Picture an aspartate on a strand of the target, its negative charge facing a small helical binder. Which side chains should meet it, and what should surround them? The target is a putative MarR family transcriptional regulator from Bacteroidota, and the sequence shown may be one domain of it. MarR family proteins are DNA-binding regulators. The binder is a 66-residue minibinder with three helices.

Every structure and every effect on binding described here comes out of a prediction model, not a laboratory test.

Target sequence: MSLNTDINQPKFRNEHQKAMINLIYSYNWLMENTRRYLDQYDLTNQQFNILRILRGAGEPLSTLQIRQRMLDKMSDTSRIVDRLVKKELVQKVVCPSDRRLVDVTISDKGRELLTILDEHESEWEQLLLHIDETEASQLNGLLDKLRNSLD

Starting binder sequence: GPELTRAQARAAIAAYERRLRRLNRSGGDEDERKRTRAIILYLKHLLATSPEERQRLWNQYEAVLQ

Modelled complex:
Amino acid sequence: MSLNTDINQPKFRNEHQKAMINLIYSYNWLMENTRRYLDQYDLTNQQFNILRILRGAGEPLSTLQIRQRMLDKMSDTSRIVDRLVKKELVQKVVCPSDRRLVDVTISDKGRELLTILDEHESEWEQLLLHIDETEASQLNGLLDKLRNSLD
Amino acid sequence: GPELTRAQARAAIAAYERRLRRLNRSGGDEDERKRTRAIILYLKHLLATSPEERQRLWNQYEAVLQ
């Protein structure tokens, strides 16, 4: 299938316009596969992101610290954390004398889930095996060139 | 439900002790140092195996918060 048939657009203004649209379309295609993949584990992208943040931190974090590290800062981080606690994927560290101060850490169950997801991420990359290593290297070069601006 | 297993509590203590060392090196932020010390004492109190040690740790925890 080509871009032209995939979005029902028989003609583009030029190859630059087509490449820009193709890039956006291909990004959305990859992200839909990620969403479908996470659905198998009853996770949202936001929940997955929080688990990765907590694993990467290596220490308990407050909900403010978690929010500051999220790509989507508009999320209700406290509500998402509460759902992760209910799933037993994270734990709260609660000081009895100051219940307003709540830190969060990833649980062993959460670490195990991320390990499984990391292994299947390798399988997800296999979707790109329709292009060989030389083609992948060329694509990386073009994408890096695109982002570097003509400075 | 249950808060932390013993292994989780020990791992949390280690992480907070690392944070306390960083805070001590940076200076300032006495409230965060105080909070960090209190959390460590509380977690150690949960892990204590004798009533005497549990009580000592609880007393230290309360003293830090004053």
């Amino acid at each position: 299938m080509s871009l032209n048939t995939d979005i029902n657009q028989p003609k583009f203004r030029n190859e630059h316009q087509k490449a820009m649209i193709n890039l956006i379309y291909s990004y959305n295609w990859l992200m839909e596969n990620t969403r479908r993949y996470l659905d198998q584990y009853d996770l949202t992208n936001q929940q997955f992101n929080i688990l990765r943040i907590l694993r990467g931190a290596g220490e308990p974090l407050s909900t403010l610290q978690i929010r500051q590290r999220m790509l989507d800062k508009m999320s209700d981080t406290s509500r998402i954390v509460d759902r992760l606690v209910k799933k037993e994927l994270v734990q709260k560290v609660v000081c009895p004398s100051d219940r307003r101060l709540v830190d969060v850490t990833i649980s062993d169950k959460g670490r195990e889930l991320l390990t499984i997801l990391d292994e299947h991420e390798s399988e997800w990359e296999q979707l790109l095996l329709h292009i060989d290593e030389t083609e992948a290297s060329q694509l990386n070069g073009l994408l890096d060139k695109l982002r570097n601006s003509l400075d | 439900g249950p808060e932390l297993t013993r292994a989780q509590a020990r791992a949390a203590i280690a992480a907070y002790e690392r944070r306390l060392r960083r805070l001590n090196r940076s200076g300032g932020d006495e409230d965060e140092r105080k909070r960090t010390r209190a959390i460590i004492l509380y977690l150690k109190h949960l892990l204590a195996t004798s009533p005497e040690e549990r009580q000592r740790l609880w007393n230290q925890y309360e003293a830090v918060l004053q």

The aspartate is the target's Asp103. In the starting design, the binder's Tyr16 hydrogen-bonds to it, while Arg19 and Arg35 form salt bridges with it. Nearby, the target offers an acidic Glu59 beside Pro60, and a loop containing Cys95, Pro96 and Ser97. The binder's Arg19 and Arg22 pair with Glu59, Tyr42 rests on Pro96, and Tyr61 reaches Cys95 and Ser97. Each mutant below is compared with the working design, the best one so far.

### Q8M

Q: Binder residue Gln8, in helix 1, makes only slight contact with the target's Gln91, Ser107 and Asp108. Is the Q8M variant worth synthesizing if my goal is tighter binding?

A: No, it probably binds worse, so the working design stays as it is. The model gives no trustworthy position for Met8. A likely reason is polarity: methionine cannot hydrogen-bond as glutamine can, and the neighbors here are polar.

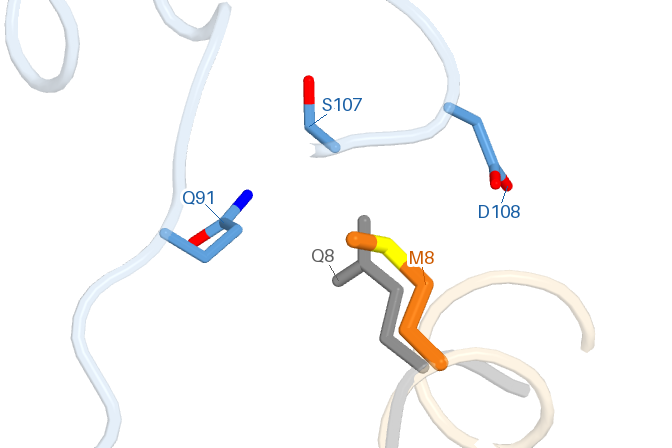
Q8M laid onto the earlier design's pose, with the old side chain gray, the new one orange and target residues Gln91, Ser107 and Asp108 blue. Dashes in these pictures mark polar contacts in a single prediction; the text goes by what most predictions agree on, which may be fewer bonds.

### Q8Y + A15S

Q: Gln8 still lies lightly near Gln91, Ser107 and Asp108, and the binder's Ala15, also in helix 1, packs against the target's Glu59. After Q8Y + A15S, does the binder bind the target more or less avidly?

A: Less avidly, the model predicts, and neither edit is kept. Neither new side chain is placed with confidence. Tyrosine is much bulkier than glutamine, which may be hard to fit, but the edits come together and the blame cannot be divided.

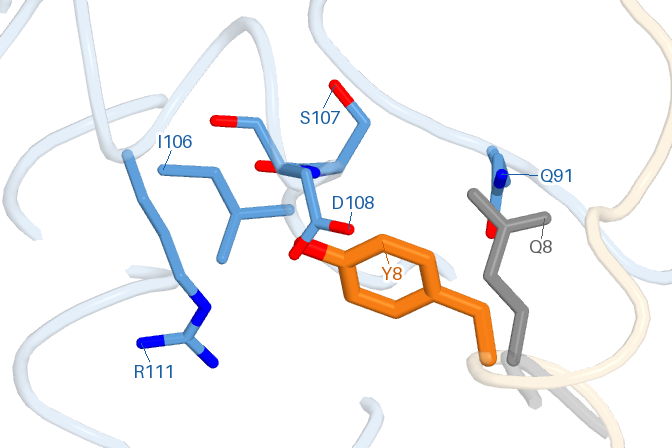
Q8Y, shown with target residues Gln91, Ile106, Ser107, Asp108 and Arg111.

### P2H + R35L

Q: Pro2, in the binder's opening loop, just grazes the target's Gln91. Arg35, in helix 2, packs on Leu101 and forms a salt bridge with Asp103. Does the P2H + R35L variant weaken or strengthen the association of the binder with the target?

A: It weakens it, by prediction, and the working design is unchanged. The new contacts are unresolved. Leucine has no charge to offer Asp103, which probably matters, though the part played by P2H remains unknown.

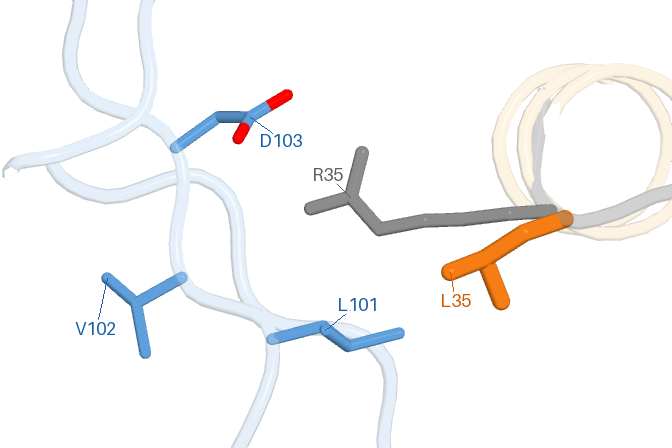
R35L laid onto the earlier design's pose, with target residues Leu101, Val102 and Asp103.

### R22M + Y42M

Q: Arg22, in helix 1, forms a salt bridge with the target's Glu59, and Tyr42, in helix 2, packs on Pro96. Is R22M + Y42M a neutral change as far as binding goes?

A: No, it is predicted to be detrimental, and both edits are dropped. The model settles on no reliable placement for either methionine. One edit removes a positive charge facing an acid, the other an aromatic ring facing a proline. Either loss could contribute, and this mutant cannot separate them.

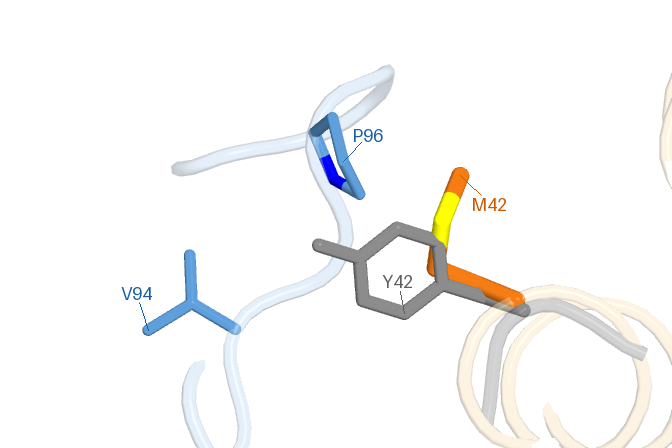
Y42M laid onto the earlier design's pose, with target residues Val94 and Pro96.

### A11S + I39T

Q: Ala11, in helix 1, has no steady contact with the target, and Ile39, in helix 2, only brushes Val93. I'm planning to introduce A11S + I39T. What happens to binding?

A: Binding is predicted to increase, and both edits enter the working design. Ser11 now hydrogen-bonds to the backbone of the target's Ile106, and Thr39 packs on Pro96. The whole pose also shifts. Gln8 gains packing on Gln91, Ala15 on Pro60 and Arg18 on Gly58, while Arg35 loses its salt bridge with Asp103 and Tyr61 loses its contacts with Cys95 and Ser97. Serine's hydroxyl probably helps, since alanine has no polar group to offer, but the share owed to each edit is unresolved.

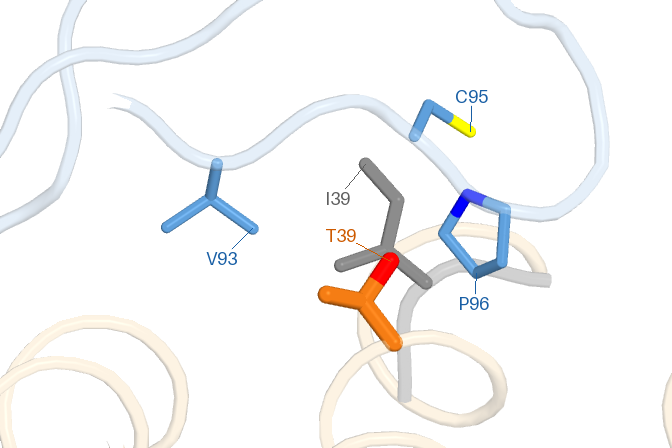
I39T, shown with target residues Val93, Cys95 and Pro96.

### Y42R

Q: In the new working design, Tyr42 still packs on the target's Pro96. Is the Y42R variant worth synthesizing if my goal is tighter binding?

A: No, it probably binds far worse, and Tyr42 stays. Arg42 has no dependable modelled position. The likely cost is the aromatic ring, which suits a proline surface better than a charged, flexible chain does.

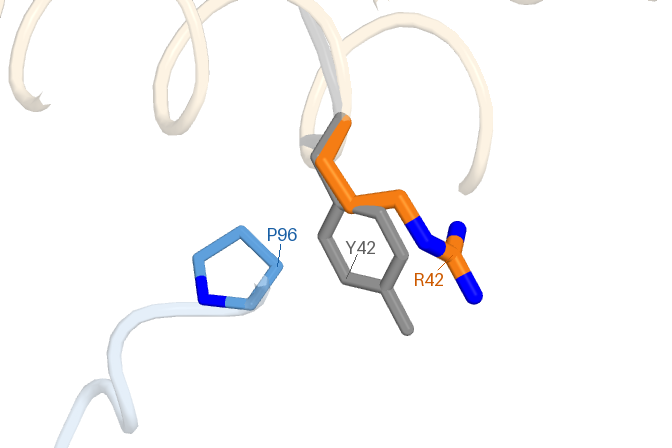
Y42R laid onto the earlier design's pose, with target residue Pro96.

### R19E

Q: Arg19, in helix 1, packs on the target's Glu59 and Pro60, forms salt bridges with Glu59 and Asp103, and hydrogen-bonds to the backbone of Pro60. After R19E, does the binder bind the target more or less avidly?

A: Far less avidly, by prediction, so Arg19 is retained. The model cannot say where Glu19 sits. The probable reason is charge: the edit puts a negative side chain where two target acids had a positive partner.

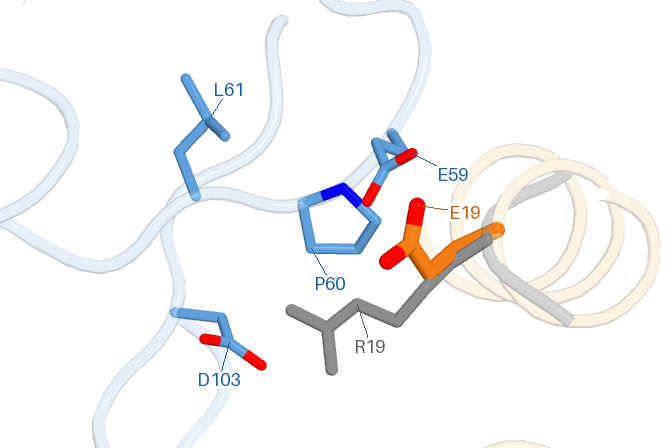
R19E laid onto the earlier design's pose, with target residues Glu59, Pro60, Leu61 and Asp103.

### Y42M + L65T

Q: Tyr42 packs on the target's Pro96, and Leu65, near the end of helix 3, packs on Ser97. Does the Y42M + L65T variant weaken or strengthen the association of the binder with the target?

A: It is predicted to weaken it greatly, and neither edit is carried forward. Neither replacement has a clear pose. Losing the ring at 42 is again a plausible cause, but the smaller, more polar threonine at 65 may also contribute.

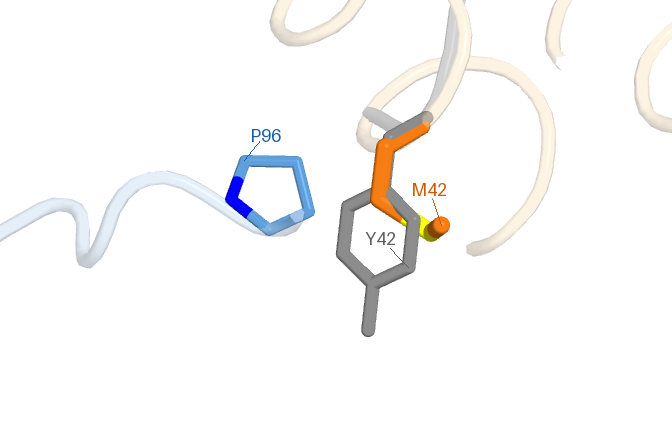
Y42M laid onto the earlier design's pose, with target residue Pro96.

### Y16K

Q: Tyr16, in helix 1, packs on the target's Pro60, Val93 and Asp103, and also hydrogen-bonds to Asp103. Is Y16K a neutral change as far as binding goes?

A: No, it is predicted to be strongly detrimental, and Tyr16 stays. Lys16 is not confidently placed. Lysine could in principle attract Asp103, so charge alone does not seem to be enough; the lost aromatic packing is a likely cause.

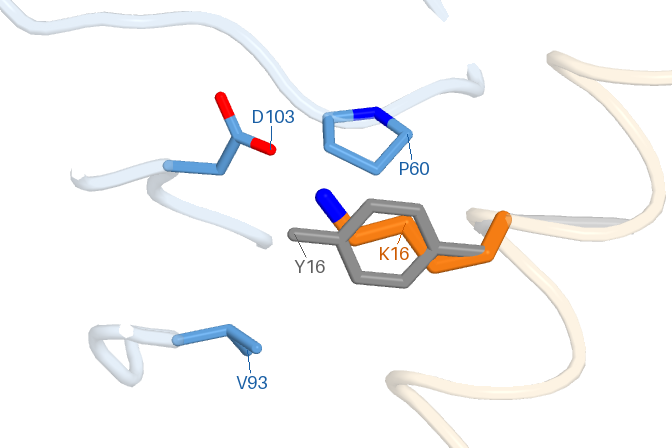
Y16K laid onto the earlier design's pose, with target residues Pro60, Val93 and Asp103.

### Y61E

Q: Tyr61, in helix 3, now packs on the target's Pro96. I'm planning to introduce Y61E. What happens to binding?

A: Binding is predicted to decrease sharply, and the working design keeps Tyr61. No firm contacts can be read for Glu61. Glutamate swaps an aromatic surface for a negative charge, probably a poor match for proline.

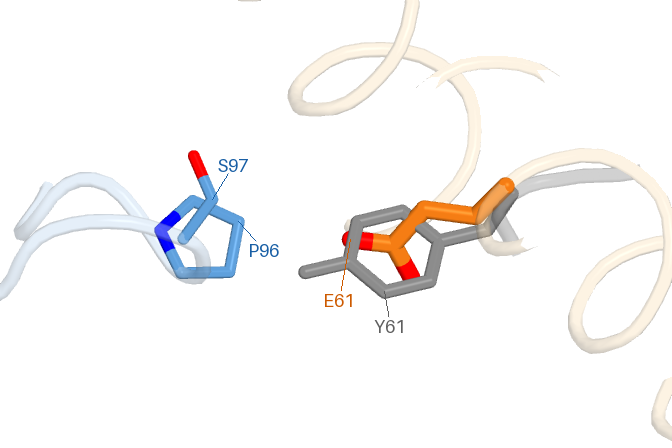
Y61E laid onto the earlier design's pose, with target residues Pro96 and Ser97.

### A15R

Q: Ala15 packs on the target's Glu59, Pro60 and Thr105. Is the A15R variant worth synthesizing if my goal is tighter binding?

A: No, it probably binds far worse, and Ala15 remains. The model leaves the new arginine's position uncertain. A positive charge near Glu59 sounds attractive, so size is the likelier problem: a long side chain replaces a tiny one already in close contact.

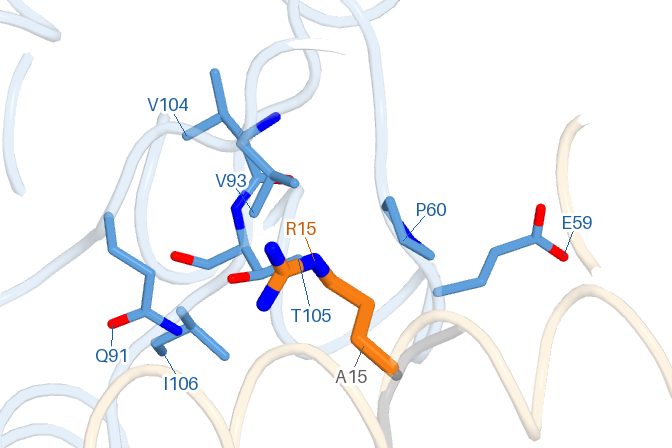
A15R laid onto the earlier design's pose, with target residues Glu59, Pro60, Gln91, Val93, Val104, Thr105 and Ile106.

### Q8N + S11K

Q: Gln8 now packs on the target's Gln91, and Ser11 hydrogen-bonds to the backbone of Ile106. After Q8N + S11K, does the binder bind the target more or less avidly?

A: Far less avidly, the model suggests, and both edits are discarded. Neither side chain is reliably located. Asparagine is shorter than glutamine, and lysine is much larger than serine and charged; either change may disturb the fit, and the pair cannot tell them apart.

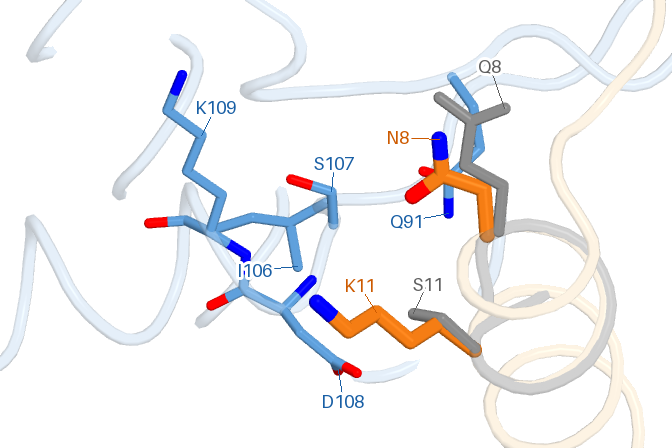
Q8N and S11K laid onto the earlier design's pose, with target residues Gln91, Ile106, Ser107, Asp108 and Lys109.

### R35E

Q: Arg35 packs on the target's Leu101, its earlier salt bridge with Asp103 no longer present. Does the R35E variant weaken or strengthen the association of the binder with the target?

A: It is expected to weaken it greatly, and Arg35 stays. Glu35 has no settled contacts. Glutamate is shorter and reverses the charge, so it probably gives up the packing and suits the nearby acid badly.

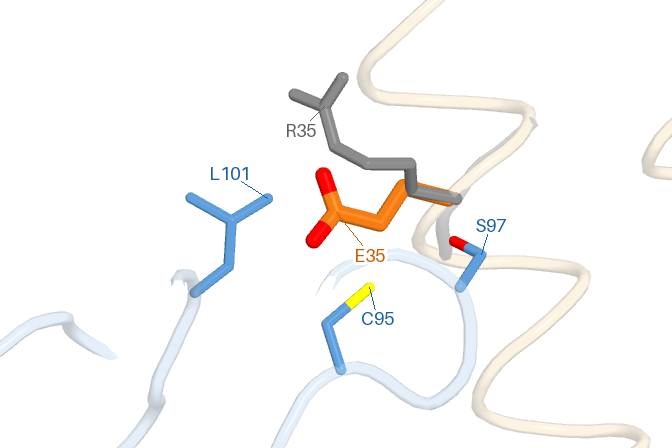
R35E laid onto the earlier design's pose, with target residues Cys95, Ser97 and Leu101.

### A12K

Q: Ala12, in helix 1, lies lightly against the target's Gln91, Val93 and Thr105. Is A12K a neutral change as far as binding goes?

A: No, it is predicted to be highly detrimental, and the alanine is kept. The pose of Lys12 is unclear. The likely trouble is bulk and charge introduced where a small, nonpolar side chain sits close to the target.

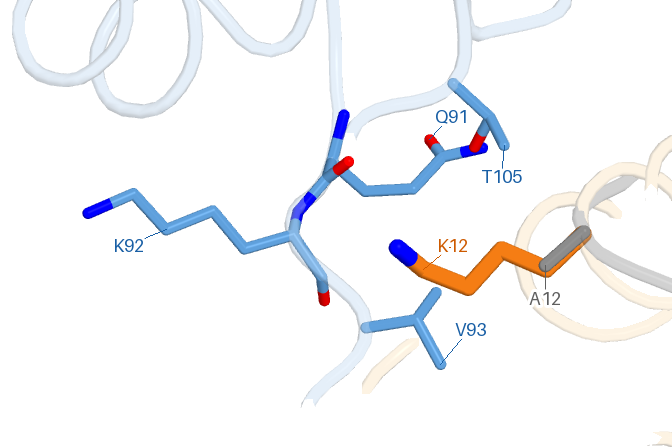
A12K laid onto the earlier design's pose, with target residues Gln91, Lys92, Val93 and Thr105.

### A14E

Q: Ala14, in helix 1, has no steady contact with the target. I'm planning to introduce A14E. What happens to binding?

A: Binding is predicted to increase greatly, and A14E joins the working design. Yet Glu14 makes no steady target contact either, so the contacts do not explain the gain.

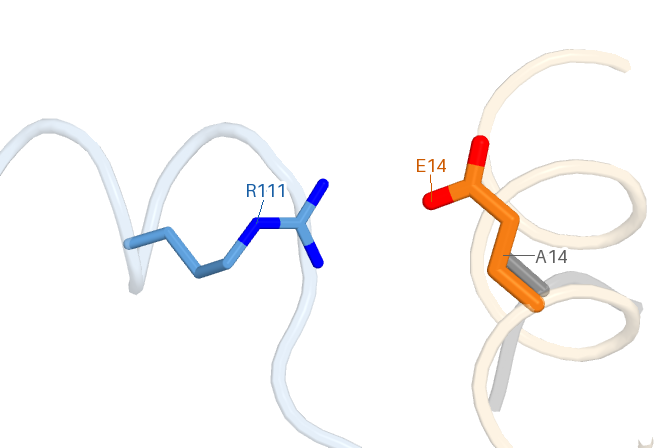
A14E, shown with target residue Arg111.

### R18N

Q: Arg18, in helix 1, packs on the target's Gly58 and hydrogen-bonds to its backbone. Is the R18N variant worth synthesizing if my goal is tighter binding?

A: Yes, it is likely worth it: binding is predicted to improve, and the edit is kept. Asn18 retains the hydrogen bond to the backbone of Gly58 but not the packing. A shorter, uncharged polar side chain is apparently sufficient here.

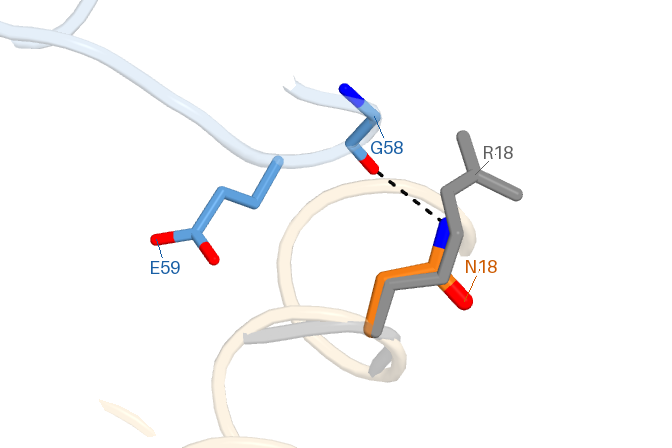
R18N, shown with target residues Gly58 and Glu59.

### The overall best

The last working design is the best overall. It carries A11S, I39T, A14E and R18N, and is predicted to bind far better than the starting design.

Final binder sequence: GPELTRAQARSAIEAYENRLRRLNRSGGDEDERKRTRATILYLKHLLATSPEERQRLWNQYEAVLQ

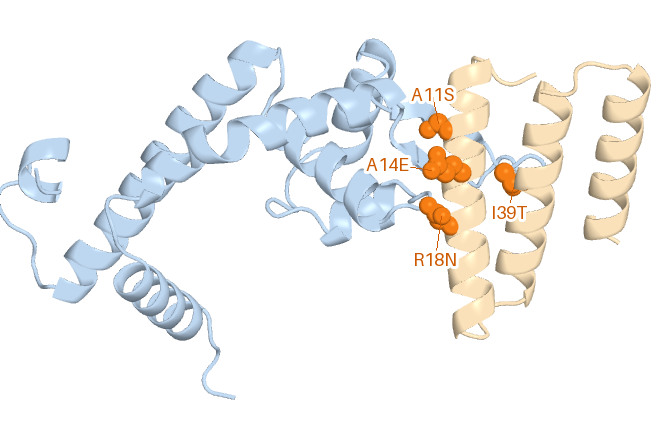
The whole final complex, with the target pale blue, the binder pale orange and the side chains that differ from the start as orange spheres.

### What this target wants from a binder

The predictions favor a positive side chain at 19, facing Glu59 and Asp103; reversing its charge is costly. Arg22 also pairs with Glu59, though its replacement is tested only alongside another edit. Arginine is favored at 35 too, where glutamate fares badly alone and leucine fares badly in a pair.

They favor tyrosine at 16, 42 and 61, where rings meet Pro60 or Pro96. Lysine at 16, arginine at 42 and glutamate at 61 each look harmful alone.

Helix 1 needs small residues where it runs close to the target: alanine at 12 and 15, with lysine and arginine respectively to be avoided. Serine at 11 suits the backbone of Ile106, although its benefit arrives together with Thr39. Glutamine remains the best choice tried at 8, with only the methionine result isolated. Asparagine at 18 is enough to hold Gly58.

Glutamate at 14 is strongly favored for reasons the contacts leave open, a reminder that a residue can matter to a prediction without visibly touching the target.